# Fitting a Nanobody to the Strands and Loops of a Bacterial Galectin

A surface made of strands and loops poses a mixed chemical problem. Backbone groups, nonpolar side chains and charges lie close together, and a binder must compensate for the water it displaces from polar atoms. Here that surface belonged to a bacterial galectin, possibly one domain of a larger protein.

Target sequence: MATFKLNHMIFCDHVCETSGKVNMLGIFTTIWARQFPCQHPQFFIAISLSGQPNEHTFRLQFRDTSGNFILPPTPELKFRCPEFGEANVNVRIDGLRIQKPGFVAVEVFVDGEKLGEKDLIANQTS

Starting nanobody: QVQLQESGGGLVQAGGSLRLSCAASGSKSPMDAMGWYRQAPGKQRELVAHSILGKPLEYADSVKGRFTISRDNAKNTVYLQMNSLKPEDTAVYYCNAALKETPYMLDIYWGQGTQVTVSS

The two are predicted to dock like this:
């Protein structure tokens, strides 16, 4: 199978699609909380992938800095990659619980193979 | 808004049984996927059992014949019946659910996890 490319992964307050275009509102890299553990309300992960056309599978994993899963990996879910261009997969995350400040590595798997990752940062406010 | 509510975890002696439940409230449609994952201290998280609408049920090899996943679509609830429990089944068990809301939007929900402890 040809190797997939992770074009971007963006955390934001809201995602919607209009006529095939992805709108990302409130882009952020850092969750700020007064104290931990905290529960972050709903947010979105906008993901763009390119690779072999047609049907593929996608899942996410969430690891802390010690390598432990902070949430269960997601089920494998289908997506379709176009013959030309990028596939957009938008993920709504509801109720992410974060135990302590630090990094959460958000890892993307396509067809069972790790494609890439990006850190979601959790900081304590002063 | 969809919320997952887990119940049924606890302490049990080896050879005993527990039934985990996870209800998805706030959705009028059945979830496209619901499942159970677990993570023991110092180990990788693993799939325990998985129900995708229209697909055969999946189980980890380590639980086949002992655990049974089932769903009540009217209640949007997934169950995990755990029989013949062993100390190595001790872990935090996580409910996970996914709903394909639109062709381009995937909603993923996680529970907070419930502790299962199997004493020898």

All structures and binding outcomes were computed predictions, with no experimental measurements behind them. Each design mutated the working design, meaning the best nanobody so far, and was compared with it. Numbering runs sequentially along each chain and follows no antibody convention.

## The CDR loops and the target's charged residues

The first design combined I52→P in the binder's CDR2 with D107→N in CDR3. I52 had grazed target E76, while D107 had formed a salt bridge with target R92. The pair was likely a wash and was not kept. P52 made no lasting contact, and N107 still rested against R92, suggesting that this salt bridge was dispensable.

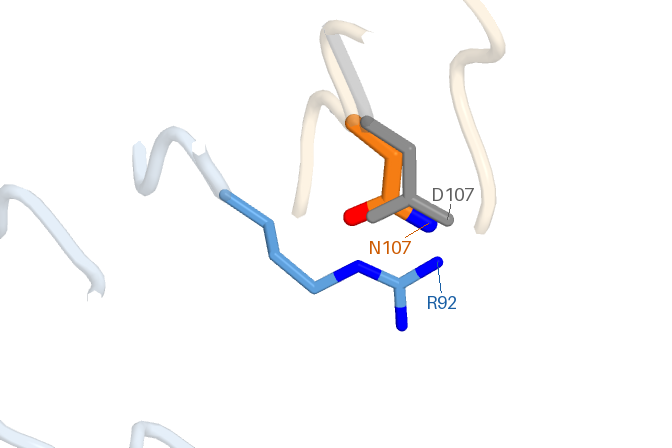
D107→N is shown beside target R92, with the old side chain gray, the new one orange and target residues blue. Dashes in these pictures mark polar contacts in a single prediction; a bond that most other predictions lack is treated as absent in the text.

Y109→S shortened a CDR3 side chain that had lain against target D94. The variant was predicted to bind about as well, and tyrosine stayed. Serine scarcely reached D94, so the ring's contact probably contributed little.

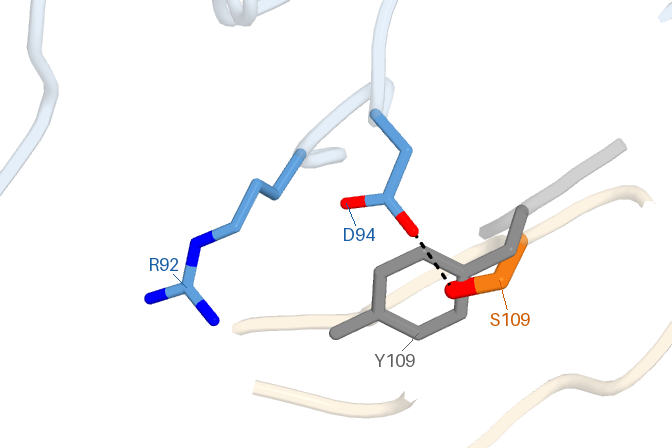
Y109→S is shown with target R92 and D94.

A98→T and Y104→W enlarged two CDR3 residues. A98 had touched target L77, while Y104 had leaned on target E17 and made a backbone hydrogen bond to N90. The modelled interaction was essentially unaffected, and neither mutation was retained. T98 met target P75 instead, and W104 paired with the N90 backbone without packing against E17, which suggested that the packing was expendable.

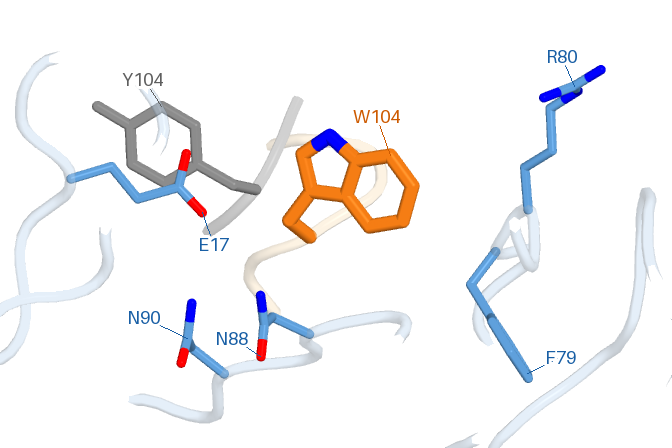
Y104→W is shown among target E17, F79, R80, N88 and N90.

I108→Y and Y109→P came next. Binder I108 had contacted target T74 and paired with the R92 backbone, while Y109 had touched target D94. The combination was likely a setback and was dropped. No reliable pose emerged. Tyrosine may have crowded the site, or proline may have distorted the neighbouring backbone pairing.

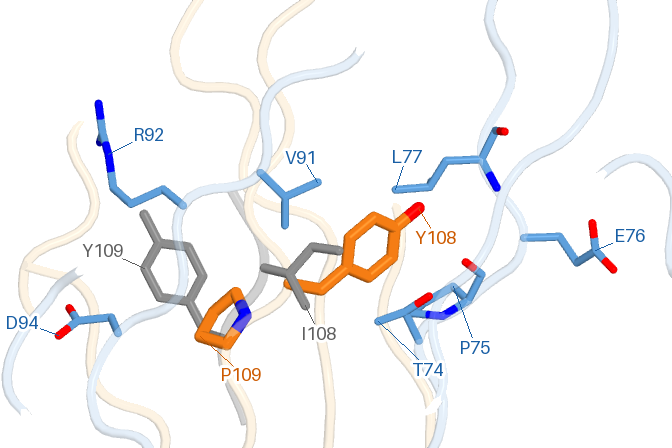
I108→Y and Y109→P are laid onto the earlier design's pose, near target T74, V91, R92 and D94.

Y104→S removed the ring that had rested on target E17. The variant was predicted to bind better and became the working design. S104 hydrogen-bonded to E17 and paired backbone to backbone with target N90. Farther along, binder I108 gained contact with target I93 and a backbone bond to D94. A short hydroxyl side chain plausibly suited the carboxylate and let CDR3 settle along the strand.

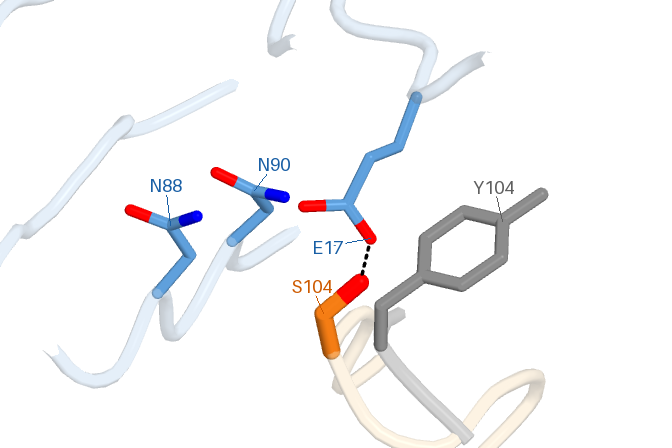
Y104→S is shown with target E17, N88 and N90.

## The nonpolar patch and the proline-rich loop

L106→E put a charge where binder leucine had contacted target F58 and L77 and paired with the backbone of N90 and R92. The predicted interaction suffered greatly, so leucine stayed. The variant could not be placed with confidence, probably because nonpolar neighbours cannot repay the cost of stripping water from a carboxylate.

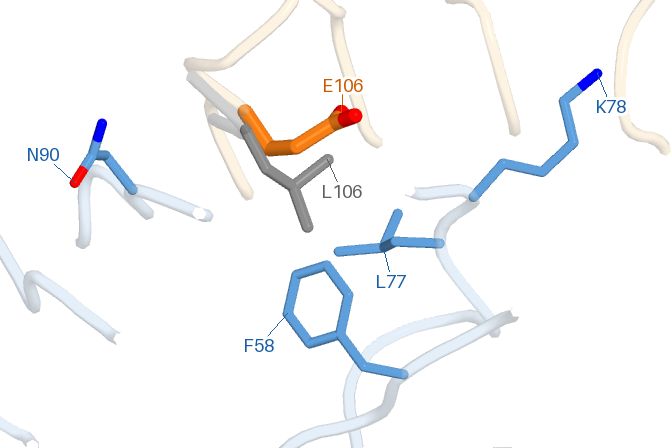
L106→E is shown among target F58, L77, K78 and N90.

N96→K changed a residue at the base of CDR3 that had only brushed target P75. It was likely a major setback and was rejected. No dependable pose was found, and so faint a contact did not explain the loss. Lysine may have disturbed the binder's own loop.

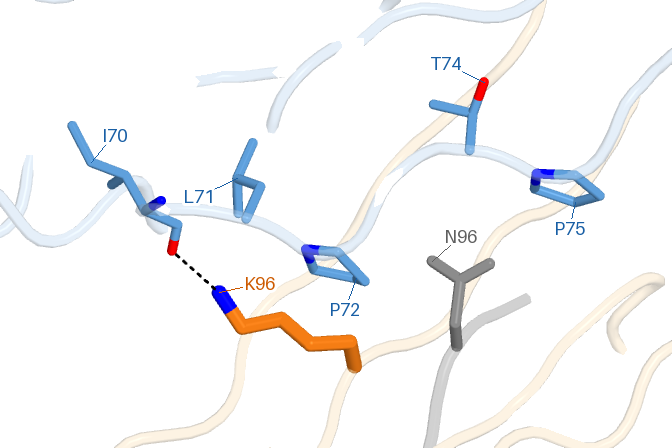
N96→K is shown near target I70, L71, P72, T74 and P75.

## Around target R92

E101→G and D107→Q neutralised two binder residues that had each formed a salt bridge with target R92. The variant was predicted to bind worse and was set aside. G101 lost steady contact, while Q107 merely rested against R92. Hydrogen bonds also disappeared between binder K100 and target K78, and from binder S104 to target E17 and N90. Since D107→N had been tolerated, losing both charges or loosening the loop with glycine were plausible causes.

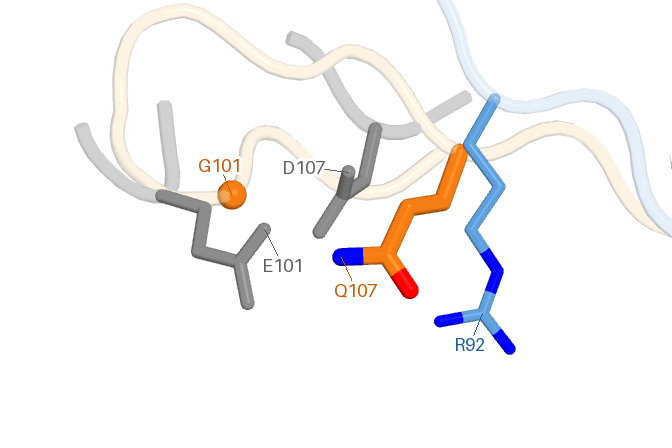
D107→Q and E101→G are shown with target R92.

E101→Y was then paired with I108→V. Binder E101 had bridged to target R92, and I108 had touched target T74 and I93 while bonding to the backbone of R92 and D94. The computed interaction suffered, and both mutations were discarded. Y101 only skimmed target F44 and R92, while V108 kept T74 and R92 but lost I93 and D94. Either the missing charge or the smaller side chain could have been responsible.

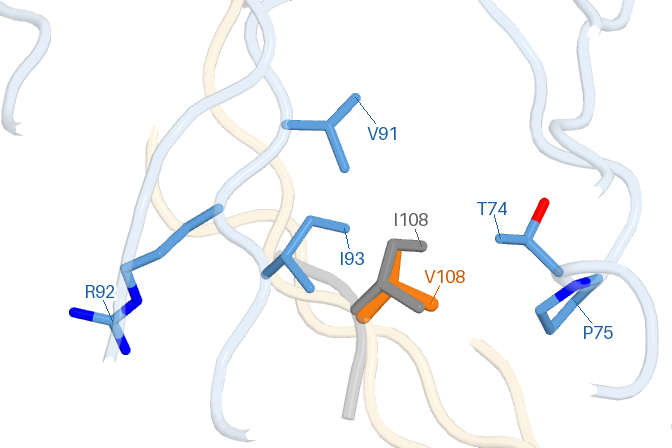
I108→V is shown among target T74, P75, V91, R92 and I93.

E101→D and I108→N shortened the acid facing target R92 and placed an amide where isoleucine had met target T74 and I93. This was likely a severe setback and was not kept. The pose was uncertain. Because aspartate preserved the charge, polarity at binder position 108 seemed the likelier cause, although it was not tested alone.

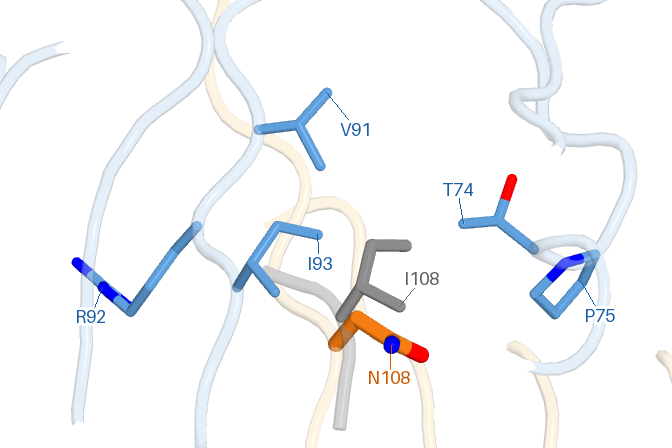
I108→N is shown among target T74, P75, V91, R92 and I93.

D107→T and I108→G removed an acid paired with target R92 and the side chain lying against T74 and I93. The variant was predicted to bind far worse and was abandoned. It yielded no trustworthy pose. Glycine offers flexibility but no packing surface, which again suggested a need for nonpolar bulk at position 108, though threonine may have contributed.

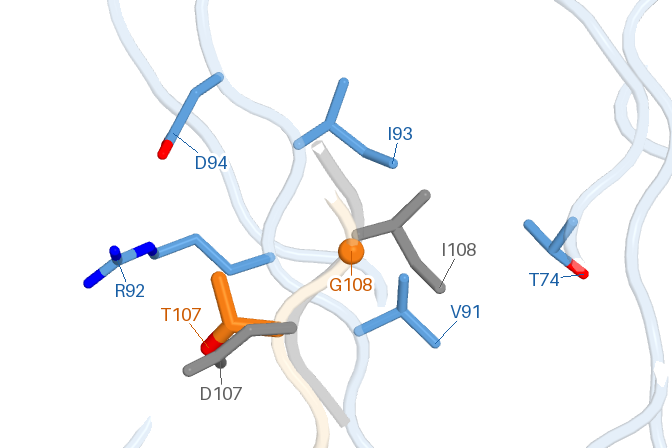
I108→G and D107→T are shown with target T74, V91, R92, I93 and D94.

## Opposite target E17

S104→E replaced the binder serine that had hydrogen-bonded to target E17 and N90. The modelled interaction suffered, and serine remained. E104 preserved the bonds to N90 but brought its negative charge close to E17, making repulsion the probable explanation.

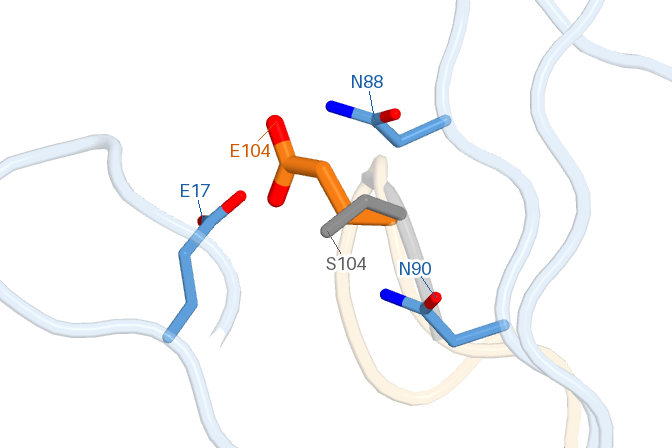
S104→E is shown with target E17, N88 and N90.

S104→R offered those same partners a positive charge. It was likely a wash and was not adopted. R104 formed a salt bridge with target E17, touched N88 and kept the N90 backbone pairing, but binder K100 lost its bond to target K78. That loss, or the cost of ordering a long side chain, may have cancelled the gain.

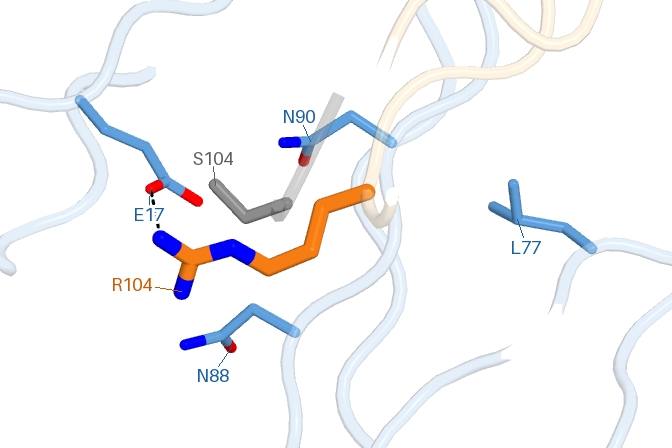
S104→R is shown with target E17, L77, N88 and N90.

## CDR3 along the target strands

K100→L and M105→Q were introduced together. Binder K100 had hydrogen-bonded to the backbone of target K78, and M105 had nestled against target V15, F44 and N90. The variant was predicted to bind far better and became the working design. L100 lay against target F79, while Q105 made only glancing contact with target E17, N88 and N90.

The pose also shifted, sliding the strand pairing by two residues. Binder L106 now paired with target N88 and N90, and binder I108 with N90 and R92. Binder V2, Q44 and P103 gained hydrogen bonds to target R92, N68 and R80, respectively. In exchange, binder A33 left target P75, E101 lost its salt bridge, and S104 released target E17. Leucine may have favored the new alignment while removing methionine freed the old one, but neither mutation could be credited alone.

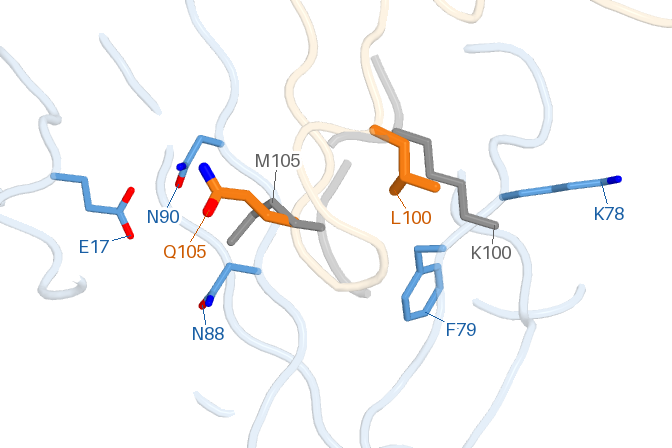
M105→Q and K100→L are shown near target E17, K78, F79, N88 and N90, with the old binder laid onto the new pose.

L100→Y and I108→Y introduced two aromatic rings. Binder L100 had touched target F79, and I108 had come to sit among target F58, L77, V89 and V91. The predicted interaction suffered badly, and the working design stood. Y100 contacted target K78 and bonded to its backbone, while Y108 moved to target T74, V91 and I93. Binder S104 and L106 again paired with target N90 and R92, suggesting that one or both rings pushed CDR3 toward its former alignment.

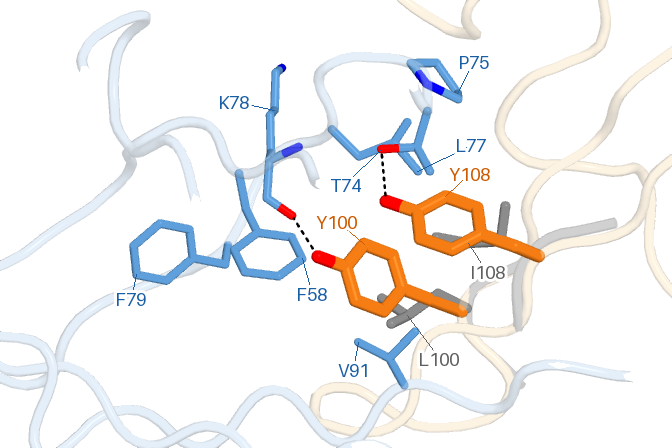
I108→Y and L100→Y are shown near target F58, T74, L77, K78, F79 and V91, with the old binder laid onto the new pose.

H50→E and Y109→E added acids where the binder had rested on target P75 and R92, respectively. The pair was likely a large setback and was rejected. E50 hardly reached P75, and E109 formed a salt bridge with R92 but also pressed against negatively charged target D94. The pose shifted, returning binder S104 to target E17 and N90 and breaking hydrogen bonds made by binder V2 and Q44. Repulsion, lost packing or both may have outweighed the new salt bridge.

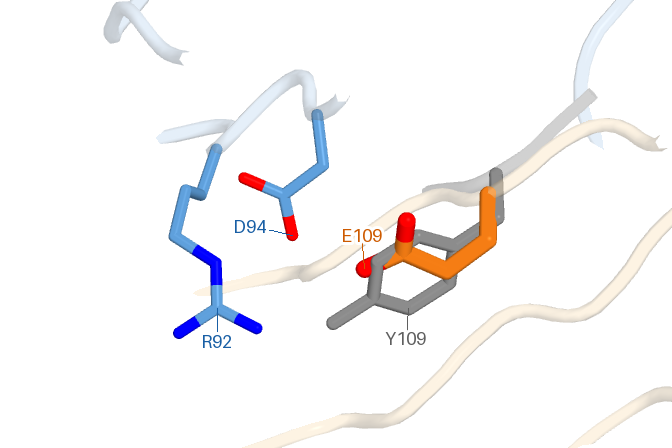
Y109→E is shown with target R92 and D94, with the old binder laid onto the new pose.

L106→P replaced the binder leucine that had contacted target F58, L77 and V89 and paired with the backbone of N88 and N90. The variant was predicted to bind far worse and was not retained. No convincing pose emerged. Proline lacks a backbone amide hydrogen and leucine's reach, so it probably compromised both pairing and packing.

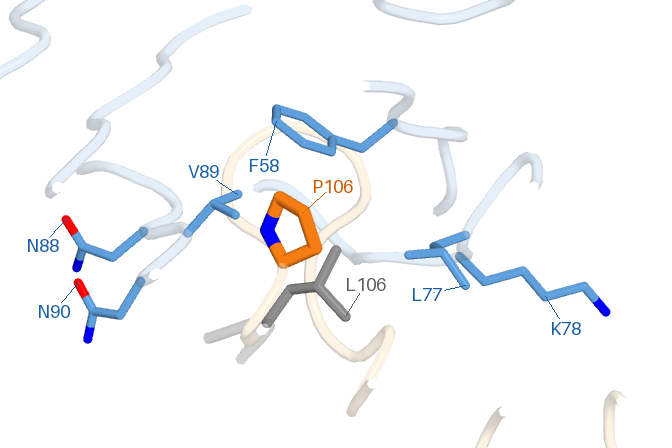
L106→P is laid onto the earlier design's pose, near target F58, L77, N88, V89 and N90.

## The whole interface

The best design carried K100→L, Y104→S and M105→Q. It had a confidently modelled interface and was predicted to bind far better than the starting nanobody.

Final sequence: QVQLQESGGGLVQAGGSLRLSCAASGSKSPMDAMGWYRQAPGKQRELVAHSILGKPLEYADSVKGRFTISRDNAKNTVYLQMNSLKPEDTAVYYCNAALLETPSQLDIYWGQGTQVTVSS

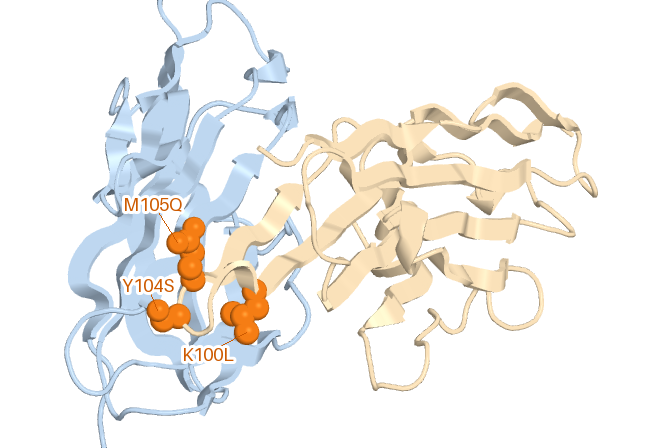
The final complex is shown with the target pale blue, the binder pale orange and side chains that differ from the start as orange spheres.

The predictions favored a binder that ran alongside target residues N88 to D94, pairing its backbone through S104, L106, I108 and W110. Aliphatic side chains at binder positions 106 and 108 covered the patch formed by target F58, L77, V89 and V91. Binder Y37, R45, H50 and I52 lay against the loop containing target P72 and P75. Leucine at binder position 100 and glutamine at 105 were favored as a pair. At 104, in the earlier alignment, serine outperformed tyrosine and glutamate, and arginine did about as well as serine.

The predictions disfavored glutamate or proline at binder position 106, lysine at 96, and acids placed together at 50 and 109. Every design that replaced binder I108 or E101 also fared worse, although each carried a second mutation. Designs that added a salt bridge brought no predicted gain, so the modelled preference was for continuous backbone pairing supported by well-fitted nonpolar side chains.